Fitting a nanobody to an exposed strand of an I78 family peptidase inhibitor

An exposed protein strand poses a mixed chemical problem. Its backbone offers hydrogen bonds that a partner can accept or donate only in the right geometry, while the surrounding side chains present both oily surface and charge. Here the target is a peptidase inhibitor I78 family protein from Rhodobacterales, possibly a single domain of it, and the binder is a 125-residue nanobody. The structures and outcomes described are all predictions from models, and none has been checked by experiment.

Target sequence: MPDTPELCAAEEYQHYIGQPLARLDISTLPEPYRIIAPGMAVTLDHRPERLNISHDAQGIIRRITCG

Starting nanobody: QVQLVESGGGLVQTGGSLRLSCAASGRTDTISIMGWFRQAPGKEREFVSSIILILNKEFYANSVKGRFTISRDNAKNTVYLQMNSLKAEDTAVYYCAADDFATSRPYDPEEYDYWGQGTQVTVSS

Here is the predicted structure of the unmutated complex.
Amino acid sequence: MPDTPELCAAEEYQHYIGQPLARLDISTLPEPYRIIAPGMAVTLDHRPERLNISHDAQGIIRRITCG
Amino acid sequence: QVQLVESGGGLVQTGGSLRLSCAASGRTDTISIMGWFRQAPGKEREFVSSIILILNKEFYANSVKGRFTISRDNAKNTVYLQMNSLKAEDTAVYYCAADDFATSRPYDPEEYDYWGQGTQVTVSS
Repeated sequence: MPDTPELCAAEEYQHYIGQPLARLDISTLPEPYRIIAPGMAVTLDHRPERLNISHDAQGIIRRITCG
Repeated sequence: QVQLVESGGGLVQTGGSLRLSCAASGRTDTISIMGWFRQAPGKEREFVSSIILILNKEFYANSVKGRFTISRDNAKNTVYLQMNSLKAEDTAVYYCAADDFATSRPYDPEEYDYWGQGTQVTVSS
């Protein structure tokens, strides 16, 4: 059973920081991903293959990480 | 910390319409996705529709596409499911669901932490 986690492609998306989340076509994102509202606590576990996209209250992308 | 309360279920004839509502209360400022699932007797809970709130991005199961419309109230964390052209197979308990994260699997009930108690929709001939 392969369970080697794959690194997410967060480095490919860093140029989106500062842009509206709506400019990002979420249908093209590698899975798994999640979109995180401002002020949301980090989850209890870290998944290196999961792409996290954090935005502010105006919908502007502020952080793109793996975890 | 988040409570979901559904309303609007009932008995309706085939071809009819119903509008379901789901009001979220509690700590709702972190909710990223809200949606609807349904469960008919003897079947597993199945995805109906959901919406990513910041984007107003809607998702629909193929079985309801074109007949059901999800929408939200911009001023509060309330979502609606407008159900048109109802069929007998739409008979089910409809559950509102929500989560702090809008994940890549909006159709998977395991991705949702918050659930309502359900509202019965019955479609008769």

Residues are numbered sequentially along each chain, with no antibody numbering scheme. In the starting design, CDR3 lies along the target strand running from Y33 to I36. Binder A102 pairs its backbone with target I35, binder S104 hydrogen-bonds to the backbone of target Y33, and binder F101 rests against target R34, I36, M40 and T43. From CDR2, L55 meets the target's helical residues L21, A22 and I26, while I54 meets target H55 and G59. Binder T30 and D100 both touch target M40. Each mutant is made from the working design, the best so far, and compared with it.

With T30W and S104M, predicted binding is far weaker. Binder T30, in CDR1, had leaned on target M40, and S104 had offered a small polar group to the strand edge. Both replacements are larger and more hydrophobic, and the model no longer places the nanobody reliably, so neither can be singled out.

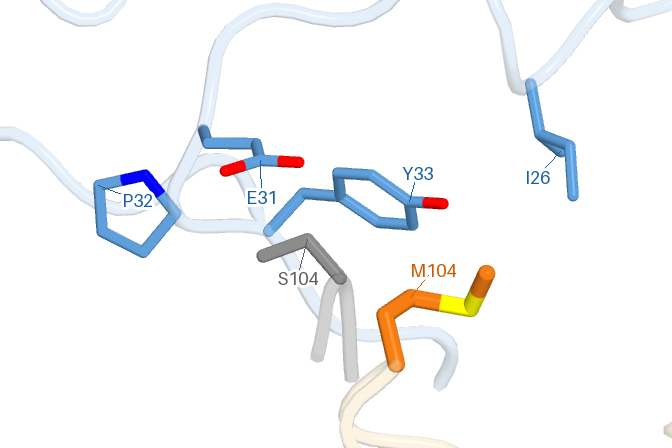
S104M is shown near target E31, P32 and Y33, with the old side chain gray, the new one orange and target residues blue. In every panel, a dashed line is a polar contact in that particular model; only those that persist from model to model count as bonds in the text.

The mutant carrying I54F and S104H scores far below the working design. One ring replaces the isoleucine against target H55 and G59, and another replaces the serine beside target Y33. Crowding at either site is plausible, but no dependable bound arrangement emerges to show it.

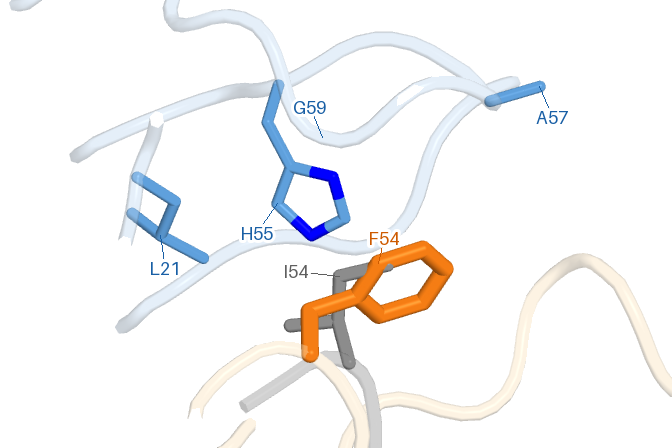
I54F is shown with target L21, H55, A57 and G59.

Pairing I54F with S104T is also predicted to weaken binding greatly, again leaving the binding mode uncertain. Threonine keeps the hydroxyl that serine presents to the strand, so suspicion falls on the phenylalanine shared with the previous mutant, although it is never tested alone.

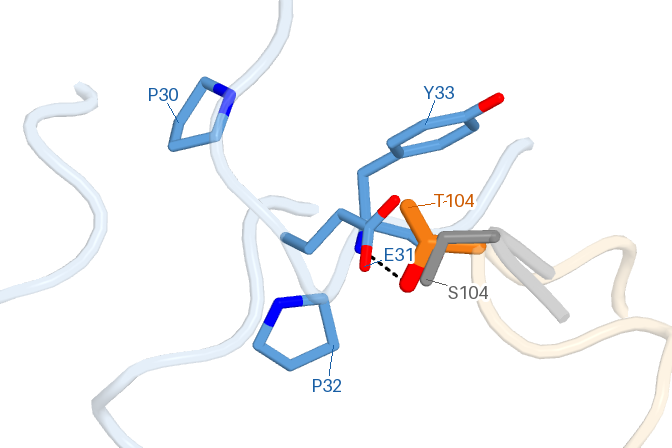
S104T is shown beside target P30, E31, P32 and Y33.

S32E together with F101I gives a better predicted binder. In CDR1, serine 32 only grazed target I35 and A37, whereas the longer glutamate lies against both and reaches target H55, to which it hydrogen-bonds. A carboxylate is a natural acceptor for a histidine NH. In CDR3, isoleucine 101 keeps the phenylalanine's contacts with target R34 and I36 but gives up M40 and T43, and binder D100 gains a backbone hydrogen bond with target A37. The smaller residue may let the loop settle closer, though the credit cannot be divided. Both substitutions enter the working design.

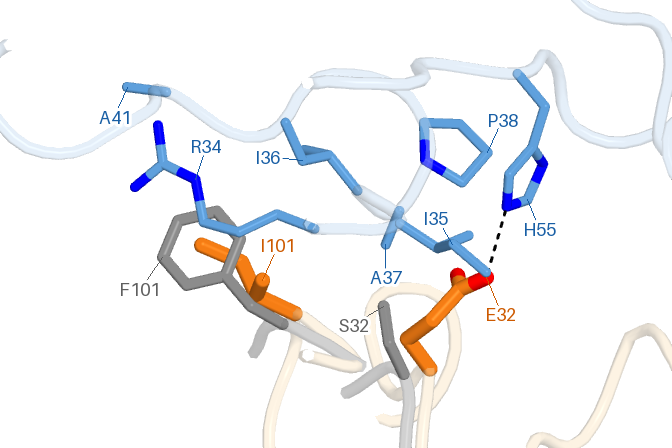
F101I and S32E are shown with target R34, I35, I36, A37, P38 and H55.

E32Y, on its own, is predicted to weaken binding sharply. The glutamate had fitted among target I35, A37 and H55, and with tyrosine the model finds no settled complex. A broad, rigid ring probably cannot occupy that space and still present an acceptor to the histidine.

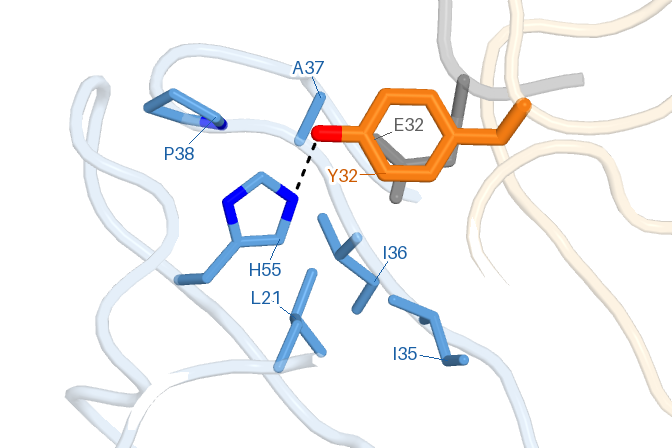
E32Y is shown among target I35, A37, P38 and H55.

For D100F with A102E, predicted binding is much weaker. These CDR3 residues had paired their backbones with target A37 and I35, respectively. The new residues could in principle make the same bonds, but their larger side chains may hold the chains apart. The mutant's placement is too uncertain to confirm this.

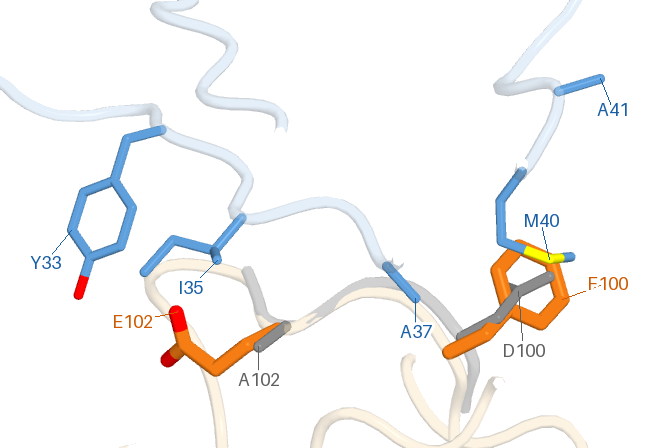
D100F and A102E are shown with target Y33, I35, A37 and M40.

A mutant with I52P and I101P scores far lower. Binder I52, in CDR2, had lightly brushed target I26 and I35, and I101 had rested on target R34 and I36. Proline removes a backbone NH and restricts the chain's shape, an awkward prospect between the backbone-pairing residues 100 and 102. No trustworthy complex results, and either proline could be responsible.

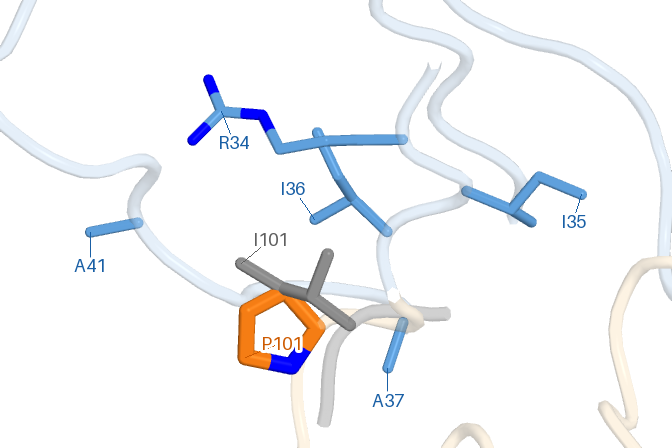
I101P, overlaid on the earlier design's pose, is shown with target R34, I35, I36 and A37.

The single substitution S104E is predicted to strengthen binding. Glutamate retains contact with target E31 and Y33 and a hydrogen bond to the Y33 backbone, and it adds contact with target P32. The backbone-to-backbone bond at this position disappears, as does the contact of binder I101 with target I36. Placing an acid near target E31 looks unfavorable, but the longer chain may cover the loop while keeping its charge at a distance. E104 joins the working design.

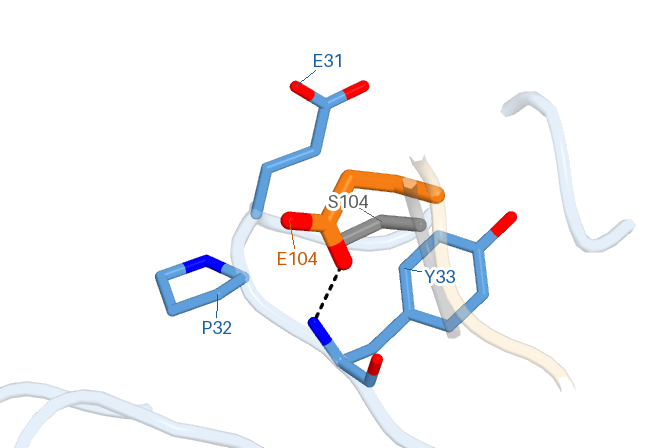
S104E is shown against target E31, P32 and Y33.

E32Q with D100Q makes a much poorer predicted binder, whose position on the target is unresolved. Both substitutions turn an acid into an amide. At 32, this could weaken the bond to target H55; at 100, it also lengthens the side chain next to target A37 and M40. The two effects cannot be separated.

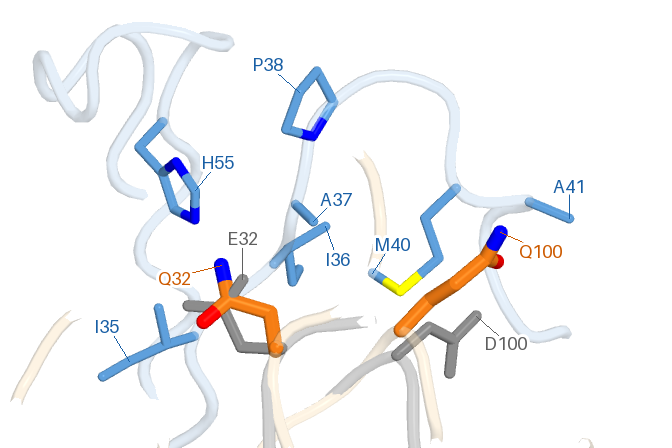
E32Q and D100Q are shown with target I35, A37, M40 and H55.

E32T alone scores far below the working design. Threonine hydrogen-bonds to the backbone of target A37, but it loses the glutamate's contacts with target I35 and H55, and binder I54 also parts from that histidine. The new bond evidently does not compensate. Taken with the tyrosine mutant, this suggests that position 32 needs both reach and a slender shape.

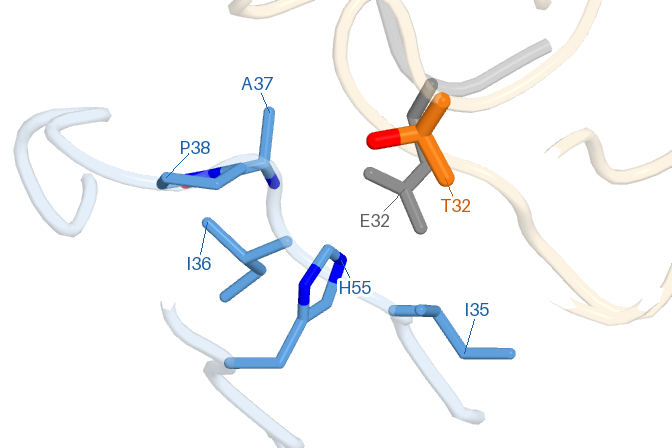
E32T is shown near target I35, A37 and H55.

Predicted binding falls steeply with T103I and E104I. Binder T103 had only skimmed target Y33 and R34, while E104 had hydrogen-bonded to the strand. Two branched hydrocarbon side chains strip the polar groups from this stretch of CDR3, which may explain why the model cannot place the mutant with any certainty.

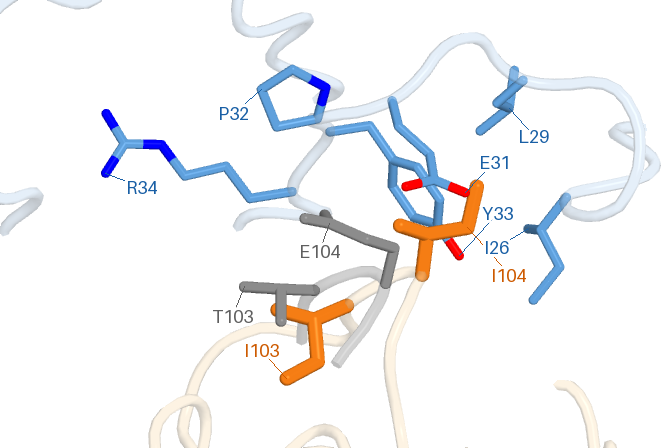
E104I and T103I are shown with target E31, P32, Y33 and R34.

With F59Y and D100N, predicted binding is stronger. In CDR2, phenylalanine 59 made no lasting contact, whereas tyrosine just reaches target I26 and Y33, and nearby binder K57 now lies against target I26. Asparagine 100 keeps the aspartate's backbone bond with target A37 and its contact with M40. A neutral residue of the same size may be easier to shield from water there, but either substitution could supply the gain. Both are carried forward.

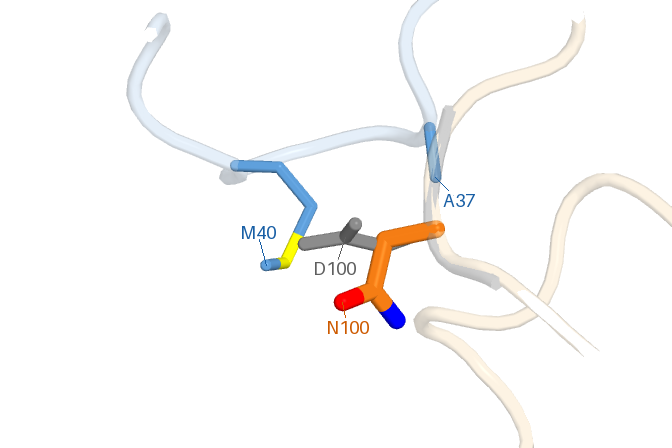
D100N is shown with target A37 and M40.

E104W yields a poorer predicted binder. Tryptophan still covers target E31, P32 and Y33, and binder I101 regains target I36, but the hydrogen bond to the Y33 backbone is gone. That polar contact appears to be worth more here than added aromatic surface.

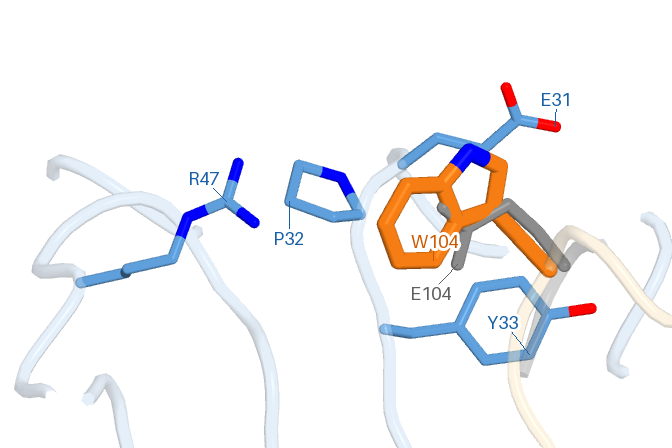
E104W is shown with target E31, P32, Y33 and R47.

The combination of Y59F and E104P scores below the working design. Restoring phenylalanine removes the light touch on target I26 and Y33. Proline stays against target E31 and Y33 but loses P32 and the hydrogen bond to the strand. Either loss could account for the decline.

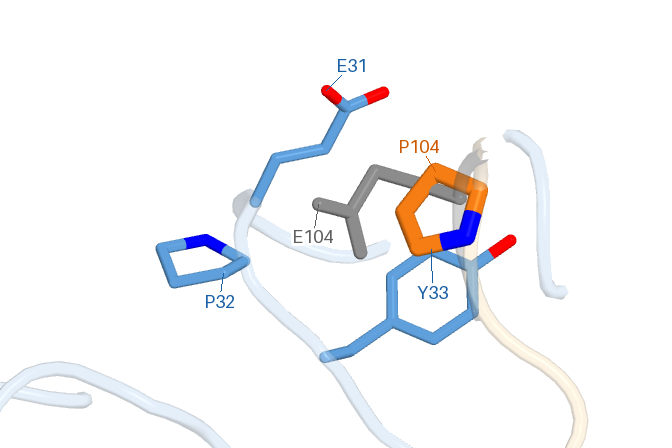
E104P is shown beside target E31, P32 and Y33.

K57R plus E104K is predicted to weaken binding severely. Arginine 57 touches target I26 as lysine did. Lysine 104 forms a salt bridge with target E31, yet gives up contact with P32 and the bond to the Y33 backbone. An exposed salt bridge competes with water and may be poor compensation, although the arginine could share the blame.

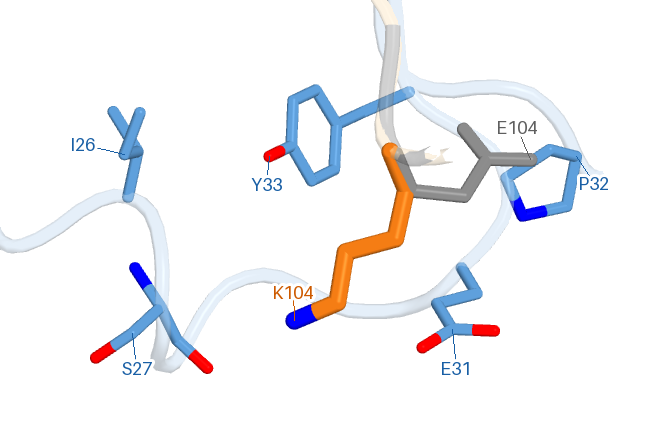
E104K is shown with target I26, E31, P32 and Y33.

When L55M accompanies E104Q, predicted binding is weaker. Glutamine preserves the glutamate's contacts, including the hydrogen bond to target Y33. Methionine 55 keeps target L21 and I26 but loses A22. A flexible, unbranched chain may fit this helical patch less snugly than leucine, though the loss of charge at 104 may matter too.

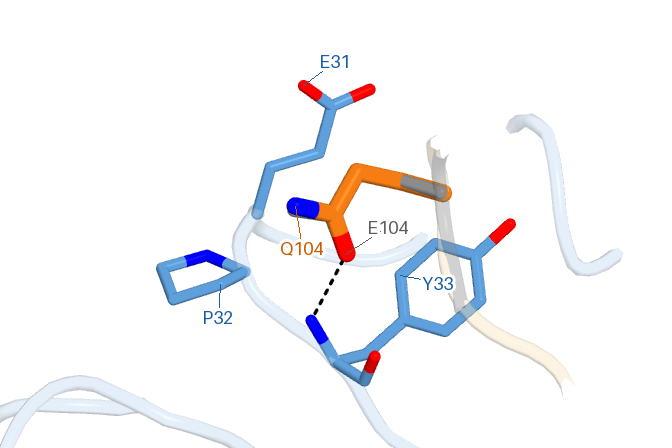
E104Q is shown with target E31, P32 and Y33.

L55F with E104D scores far below the working design. Phenylalanine exchanges target A22 for I35, and its neighbor, binder I54, shifts from target H55 and G59 to L21, while binder I101 regains target I36. Aspartate keeps the glutamate's contacts, but its shorter chain leaves the negative charge close to target E31. Both repulsion and a displaced CDR2 are plausible causes.

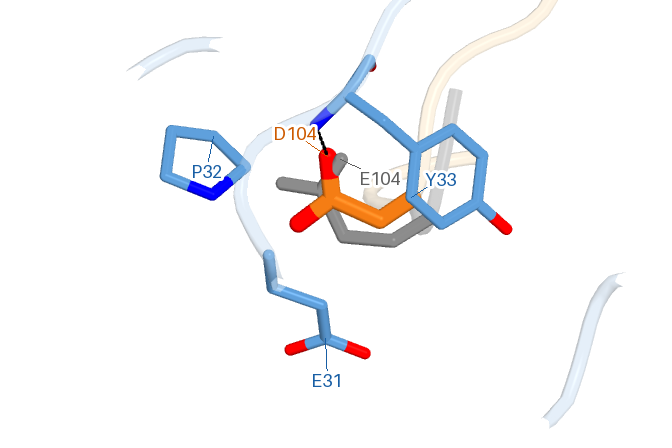
E104D is shown next to target E31, P32 and Y33.

The mutant bearing L55K and E104V is a far poorer predicted binder, with no well-defined complex. Lysine brings a charge to the position that faced nonpolar target L21, A22 and I26, and valine has no side-chain group able to hydrogen-bond to target Y33. Each is a possible chemical mismatch.

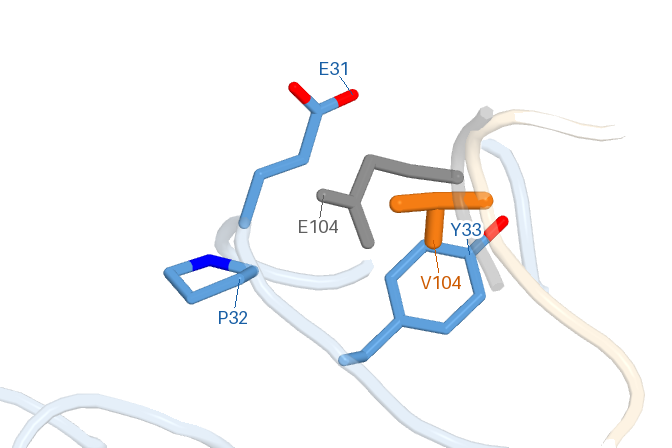
E104V, overlaid on the earlier design's pose, is shown with target E31, P32 and Y33.

I52T is predicted to weaken binding greatly. The isoleucine made only a faint contact with target I26, and threonine makes no steady one, which hardly explains so large an effect. However, binder I54 again moves from target H55 and G59 to L21, while binder E32 and I101 pick up target I36. I52 may therefore matter mainly by supporting the shape of CDR2.

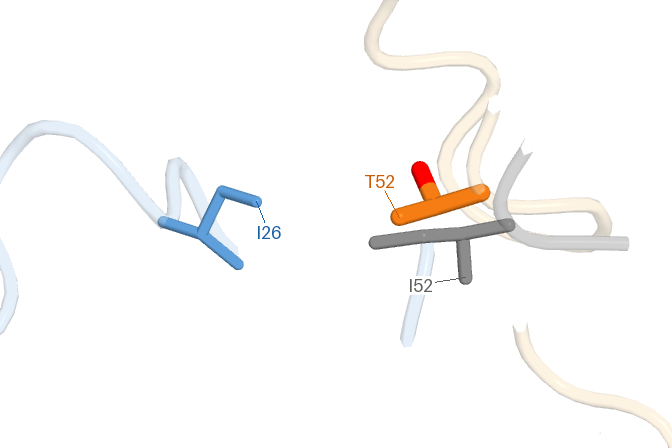
I52T is shown with target I26.

The best design overall combines S32E, F59Y, D100N, F101I and S104E. Its predicted binding is far stronger than that of the starting nanobody, and its interface is modelled with confidence.

Final nanobody: QVQLVESGGGLVQTGGSLRLSCAASGRTDTIEIMGWFRQAPGKEREFVSSIILILNKEYYANSVKGRFTISRDNAKNTVYLQMNSLKAEDTAVYYCAADNIATERPYDPEEYDYWGQGTQVTVSS

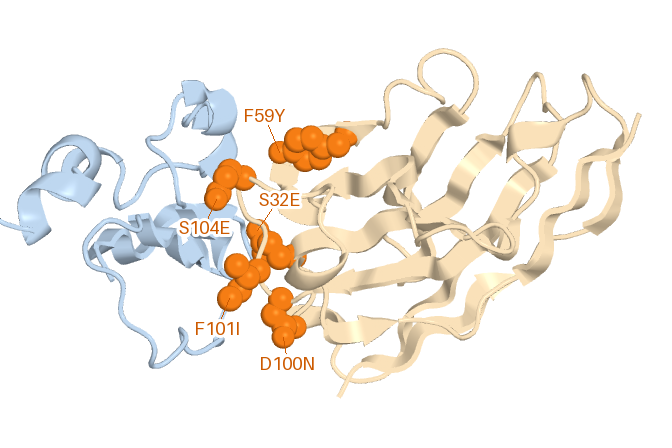
The final complex is shown with the target pale blue, the binder pale orange and side chains that differ from the start as orange spheres.

The predictions favor a binder that follows the target strand with its backbone and secures both ends with polar side chains. Compact residues at binder positions 100 and 102, asparagine and alanine here, pair with target A37 and I35, and I101 between them rests on target R34. Glutamate is the preferred residue at 32, where it reaches target H55, and at 104, where it covers target P32 and hydrogen-bonds to the Y33 backbone. In CDR2, the favored surface is aliphatic: L55 on the target's helical patch, I54 against target H55 and G59, and I52 apparently in support. Binder K57 and Y59 add contacts around target I26, and T30 touches target M40.

The clearest things to avoid are a ring or a short side chain at 32, tryptophan at 104 and a small polar residue at 52. Paired substitutions also counsel caution with prolines, extra bulk along the strand, rings at 54 or 55, a charge at 55, and a short acid or a lysine at 104. At this site, the models appear to reward side chains of the right length and polarity more than added surface or simple charge matching.